User: Which surface of the UPF0352 protein CWE09_03945 does this 81-residue minibinder cover?

Target: MPIVSKYSQQQQDQLLEEVLAPLENNQVPVDLCMMTLGNAVSNVINRGISADKREAVAEQFSRILLQSVQSSKK

Starting binder: SLMSKREIVWMFLEFLFNMLRAMNREAKRLEEAGREKEAEAARRDIEEDARSMEDFVRKTPMPEGLGEVAQAMLAEIRAAQ

The predicted pose of the binder on its target:
Amino acid sequence: MPIVSKYSQQQQDQLLEEVLAPLENNQVPVDLCMMTLGNAVSNVINRGISADKREAVAEQFSRILLQSVQSSKK
Amino acid sequence: SLMSKREIVWMFLEFLFNMLRAMNREAKRLEEAGREKEAEAARRDIEEDARSMEDFVRKTPMPEGLGEVAQAMLAEIRAAQ
């Protein structure tokens, strides 16, 4: 088995659960959920990515997000 | 605390790989449930996303060693189908 991930699946699953729980527990509507999570991603990019790379990183992130939600892959 | 180019590329490889593994788990779940038409559609989506990962690797200058990591990821995904 190649060791290709820095983080275990268990750690990743737990972190996702912790991020989503307050939204679910407070019954936050989908549009506010999407705005909040989108702003969180932008914040992380602006804090962790140098200014000259941000556009390219955001663009690639957006492509991957689109892939993750499409069922027909047009 | 800023990410290096290597860390950025590795992050996207891991992101793509994790999505493909989740799709493989779903396809197997559908197959085991006898929902073969849906499983076949899921397997086609997996292959399309694997090709997108190949395109990412082809278009992105790969830091040392990450081309080999990407090929190992793709091999694992394709072997699981």

Expert: It covers a hydrophobic patch formed by the target's Ile49, Val57, Phe61 and Ile64, bordered by Gln60 and Gln67, and reaches the N-terminal loop around Ser5. The binder's first helix supplies most of the contacts. All structures and changes in binding discussed here are computed, and none is confirmed by measurement.

User: What does M3L+F12S do to the binder?

Expert: It is predicted to be very harmful. In the parent sequence, Met3 in the opening loop lies against the target's Ile49, and Phe12 in helix 1 nestles among its Val57, Gln60, Phe61 and Ile64. The variant has no reliable placement. Small, polar serine probably leaves that patch uncovered, though M3L may contribute.

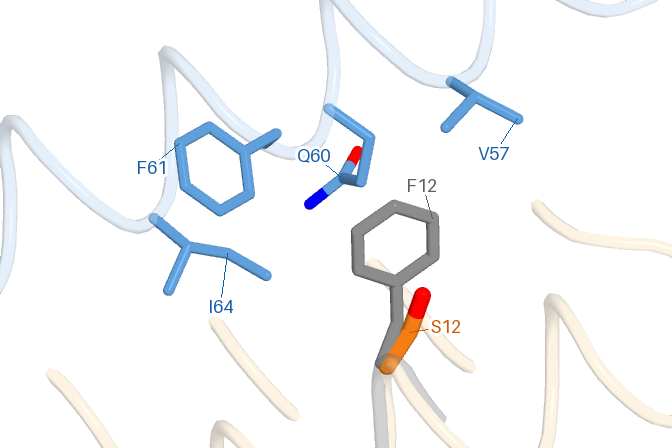
F12S is overlaid on the parent's pose, with the old side chain gray, the new one orange, and target Val57, Gln60, Phe61 and Ile64 blue. Throughout, dashed lines are the polar contacts of just the one model drawn; a bond that most other predictions lack is treated as absent in the text.

User: What about W10R+D45V?

Expert: This variant comes out far behind in the prediction. Trp10 in helix 1 only grazes target Val4, and Asp45 in helix 2 brushes target Ser71 and Ser72. No dependable complex emerges, and such light contacts do not explain the loss.

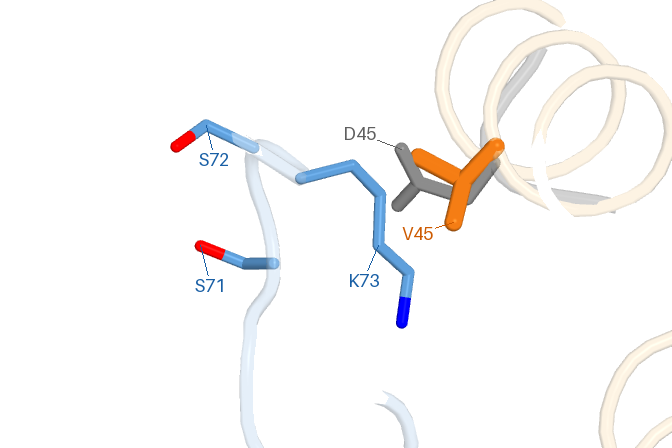
D45V is overlaid on the parent's pose near target Ser71, Ser72 and Lys73.

User: And M3L+F12L?

Expert: Predicted affinity decreases sharply, and the binder's position becomes uncertain. Leucine keeps position 12 hydrophobic but may cover the target's Val57 and Phe61 less fully than an aromatic ring. M3L is again present, so the blame cannot be assigned.

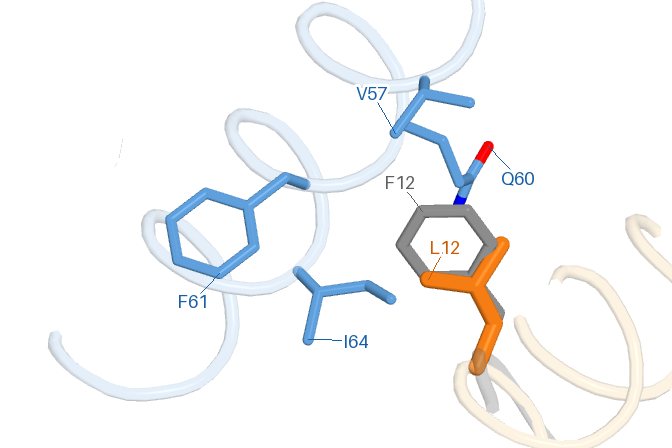
F12L is overlaid on the parent's pose among target Val57, Gln60, Phe61 and Ile64.

User: How does L2N+F12T fare?

Expert: It is much less likely to bind, by the model. Leu2 in the opening loop normally rests on target Gly48, Ile49 and Ser50. With both it and Phe12 made polar, no clear binding mode remains. Every Phe12 replacement so far accompanies a large loss, which suggests the ring matters, although none is tested alone.

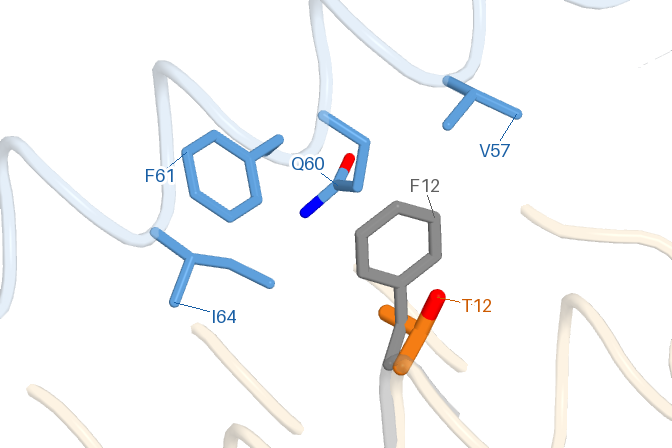
F12T is overlaid on the parent's pose beside target Val57, Gln60, Phe61 and Ile64.

User: What happens with F15L+D49K?

Expert: The pair is predicted to weaken binding greatly. Phe15 in helix 1 touches target Phe61 and Ile64, while Asp49 in helix 2 forms a salt bridge with target Lys73. The new lysine could repel Lys73, but the variant cannot be placed reliably, and the two effects are not separated.

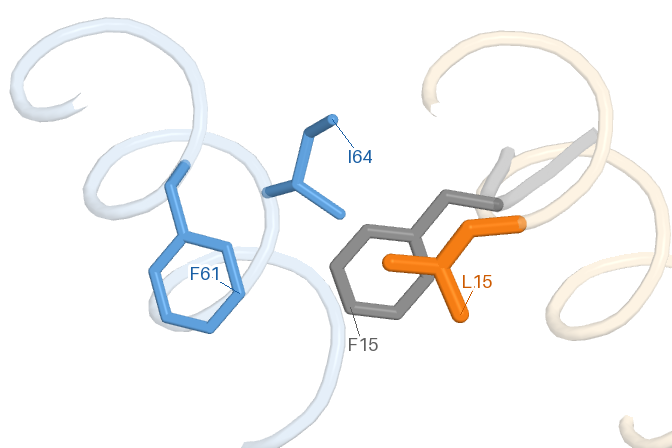
F15L is overlaid on the parent's pose against target Phe61 and Ile64.

User: What about L16Y+M23Q?

Expert: This variant comes out ahead in the prediction and becomes the parent sequence. Both sites are in helix 1. Tyr16 keeps leucine's contact with target Ile64 and adds a hydrogen bond to target Gln60, plausibly suiting the border between hydrophobic and polar surface. Residue 23 trades a faint contact with target Lys73 for one with Gln67. Either mutation could contribute.

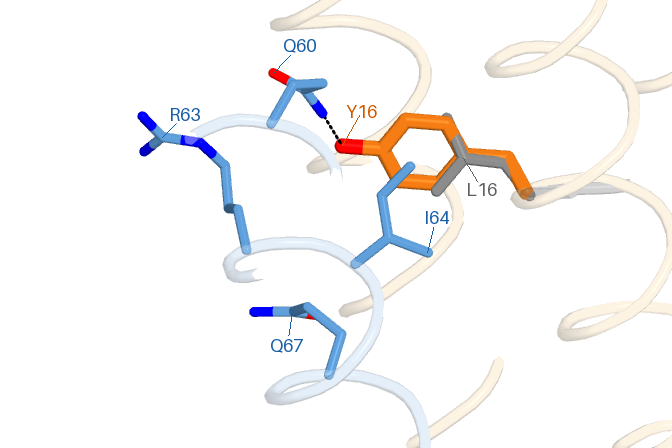
L16Y is shown with target Gln60, Arg63, Ile64 and Gln67.

User: And F56H+M73H?

Expert: Predicted affinity decreases steeply. Phe56 in helix 2 leans on target Gln60, whereas His56 makes no lasting contact. Residue 73 in helix 3 shifts from target Val4 to Ile3. The hydrogen bonds from binder Tyr16 to target Gln60 and from binder Ser52 to target Gln67 also disappear, so the more polar histidines may unsettle how the helices sit.

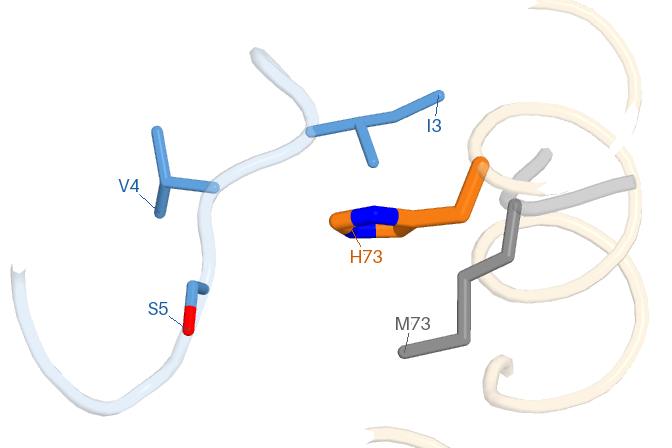
M73H is shown beside target Ile3, Val4 and Ser5.

User: What does E14Y+Y16W do?

Expert: It is predicted to be strongly harmful, with no trustworthy bound structure. Glu14 in helix 1 hydrogen-bonds to the target's Ser5 and the backbone of its Lys6. Tyrosine probably cannot reproduce those carboxylate contacts, and tryptophan at 16 lacks the hydroxyl available to target Gln60.

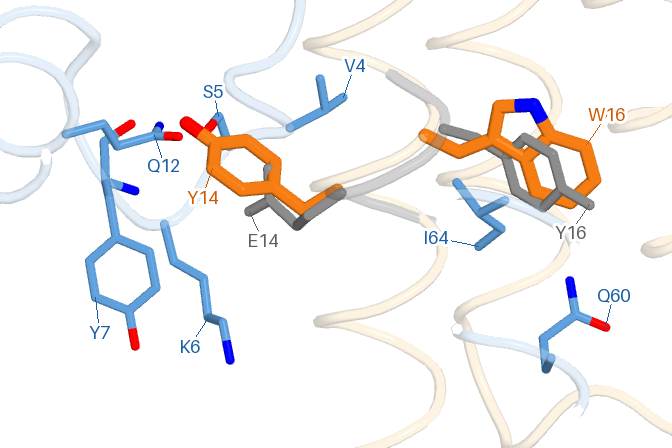
E14Y+Y16W is overlaid on the parent's pose near target residues including Ser5, Lys6, Gln60 and Ile64.

User: How about A72I+M73F?

Expert: The prediction puts it far behind. In helix 3, Ile72 meets target Val4 more fully than alanine does, and Phe73 keeps methionine's contact there. However, binder Tyr16 and Phe56 both lose hold of target Gln60. The added bulk may shift the binder.

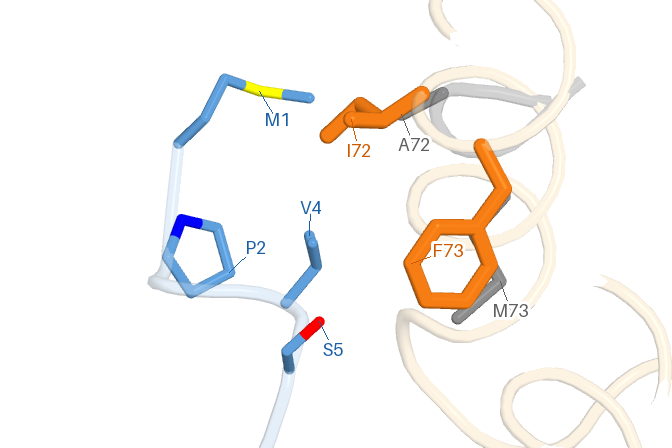
A72I+M73F is shown with target Met1, Pro2, Val4 and Ser5.

User: And E14D+R25K?

Expert: These helix 1 mutations are predicted to be harmless, but bring no gain and are not kept. Asp14 preserves the hydrogen bonds to target Ser5 and Lys6, suggesting that a shorter carboxylate suffices. Lys25 gives up arginine's marginal contact with target Gln9, while binder Phe17 gains one with target Ser5.

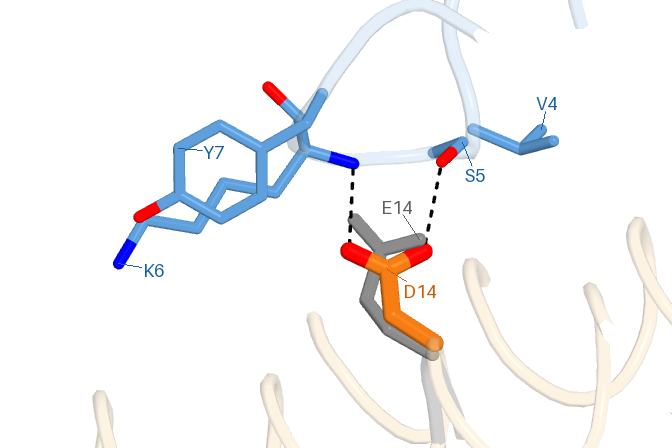
E14D is shown beside target Val4, Ser5, Lys6 and Tyr7.

User: What does Y16F do alone?

Expert: It is predicted to weaken binding substantially. Without the hydroxyl, residue 16 loses its hydrogen bond to target Gln60 and only skims Ile64 and Gln67. Binder Ser52 and Phe56 also disengage from target Gln67 and Gln60, respectively. The hydroxyl appears to help seat an aromatic ring here.

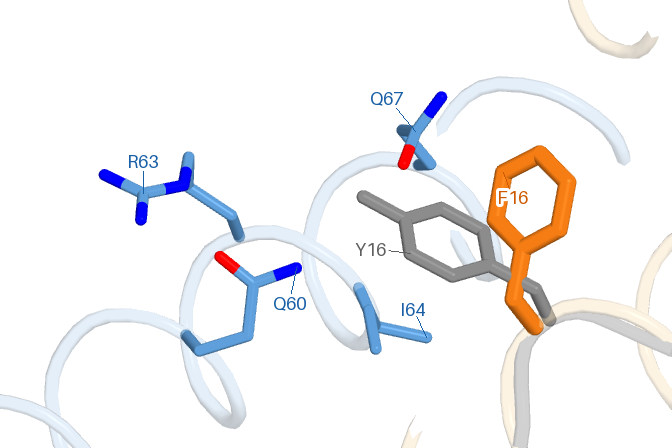
Y16F is shown with target Gln60, Arg63, Ile64 and Gln67.

User: What about D45T+A72I?

Expert: It comes out level in the prediction, so the parent sequence stays. Glancing contacts become closer ones, Thr45 with target Ser71 and Ile72 with target Pro2 and Val4, to no net benefit. Tolerance of A72I here points toward M73F, or the combination, as the trouble in A72I+M73F.

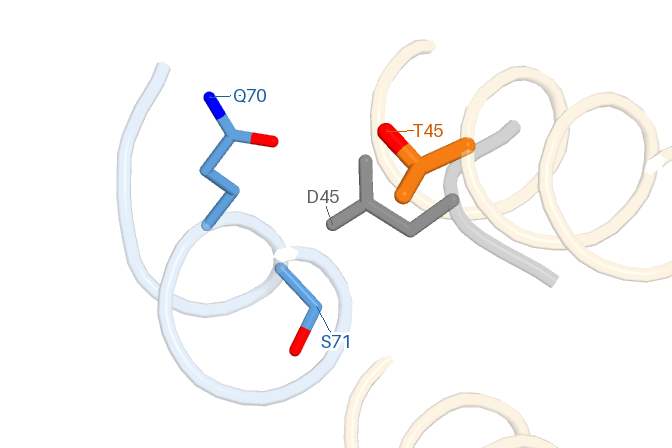
D45T is shown near target Gln70 and Ser71.

User: How does L2G+W10R fare?

Expert: By the model, it is far less likely to bind, and its placement is unresolved. Glycine removes the side chain covering the target's Gly48 to Ser50 loop. Trp10 now rests against target Lys6, where arginine would bring like charges together. Both variants containing W10R fare badly, but neither isolates it.

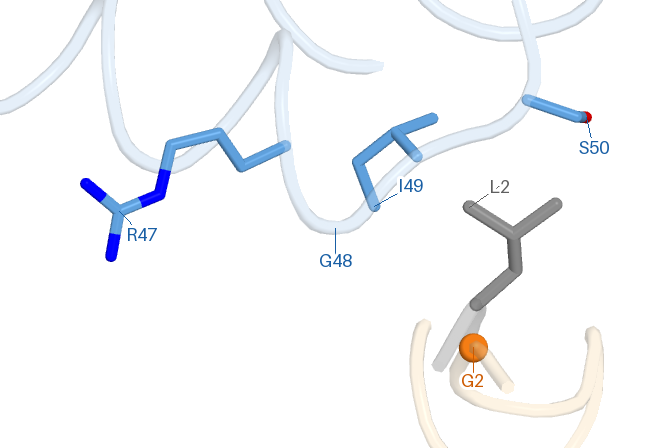
L2G is overlaid on the parent's pose beside target Arg47, Gly48, Ile49 and Ser50.

User: And F15L alone?

Expert: Predicted affinity increases, and the mutation joins the parent sequence. Leu15 contacts target Phe61 and Ile64 just as phenylalanine does, so the contacts alone do not explain the gain; the smaller side chain may fit more comfortably. This casts suspicion on D49K in F15L+D49K, although that variant has a different parent sequence.

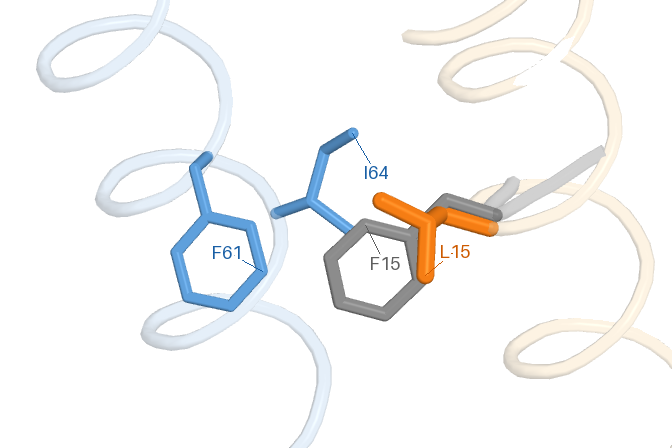
F15L is shown against target Phe61 and Ile64.

User: What happens with S1E+E68A?

Expert: Predicted affinity is essentially unchanged, and neither mutation is retained. Ser1 at the binder's tip lightly touches target Arg47 and Gly48, while Glu1 has no stable partner. Residue 68 in helix 3 has none in either form. Binder Val69 loses contact with target Val4 at no evident cost.

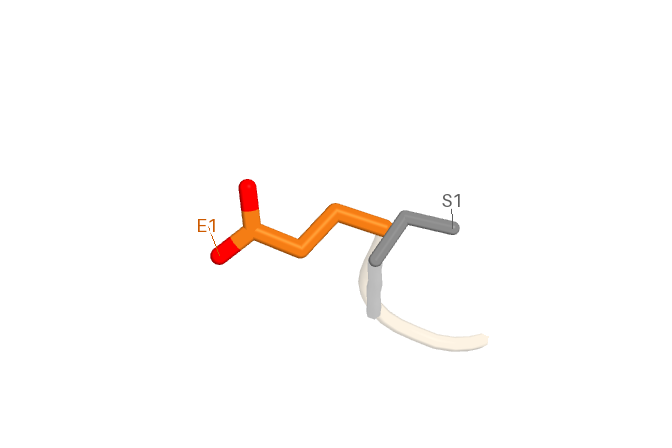
S1E is shown with no target residue close enough to draw.

User: How about R21Q?

Expert: It is predicted to be harmless, and the parent sequence stands. Arg21 in helix 1 hydrogen-bonds to target Gln9, which Gln21 hardly reaches, and binder Val69 again leaves target Val4. Both contacts seem dispensable.

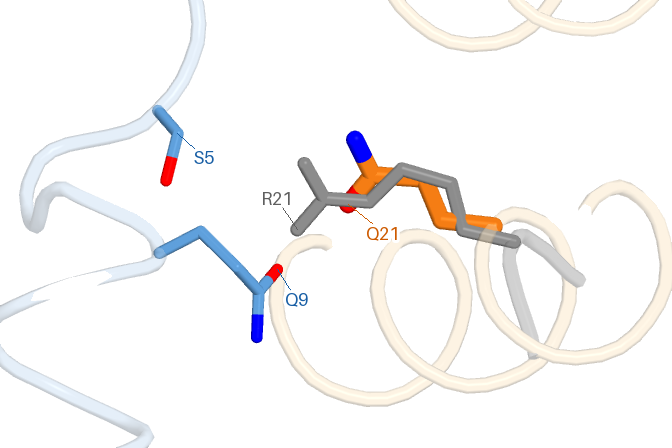
R21Q is shown near target Ser5 and Gln9.

User: What does K5D+D49N do?

Expert: It is predicted to be helpful and is carried forward. Lys5 in helix 1 sits just within reach of the like-charged target Lys53, and Asp5 forms a salt bridge with it. Neutral Asn49 settles against target Gln67, which aspartate only brushes. Binder Asp45 gains a hydrogen bond to target Ser72, while binder Gln23 loses its hydrogen bond and packing with target Ser71. Charge pairing is a plausible cause, but neither mutation is tested alone.

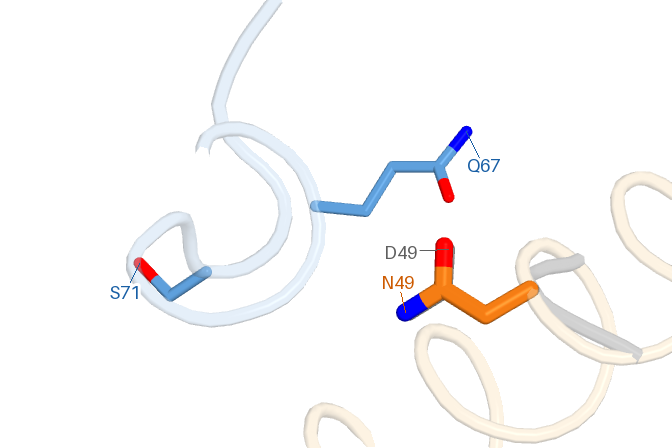
D49N is shown with target Gln67 and Ser71.

User: Which design is best overall?

Expert: The variant carrying K5D+F15L+L16Y+M23Q+D49N, which comes out far ahead of the start in the prediction and has a confidently modelled interface.

Its sequence: SLMSDREIVWMFLELYFNMLRAQNREAKRLEEAGREKEAEAARRDIEENARSMEDFVRKTPMPEGLGEVAQAMLAEIRAAQ

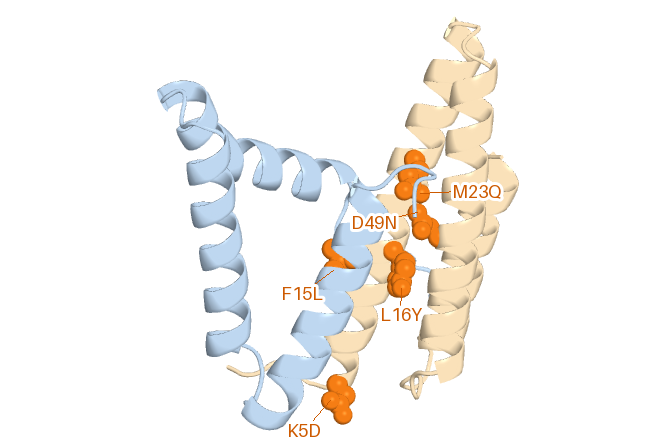
The whole complex shows the target in pale blue and the binder in pale orange, with side chains that differ from the start as orange spheres.

User: What does this target want from a binder?

Expert: The predictions favor hydrophobic cover for the target's Ile49, Val57, Phe61 and Ile64, supplied by binder Leu2, Met3, Ile8, an aromatic Phe12, and leucine in preference to phenylalanine at 15. Beside these, they favor Tyr16 and Phe56 against target Gln60, a residue whose contacts are lost in several poor variants.

Around the rim, they favor matching polar groups: a carboxylate at binder position 14 for target Ser5 and Lys6, Ser52 for target Gln67, and, as a pair, Asp5 and Asn49 for target Lys53 and Gln67. Binder positions 1, 21, 25 and 68 tolerate the changes tried.

The clearest thing to avoid is removing the hydroxyl from binder Tyr16. On the less direct evidence of paired mutations, the predictions also disfavor shrinking Leu2 or Phe12, placing positive charge at 10 or 49, and replacing Phe56 or Met73.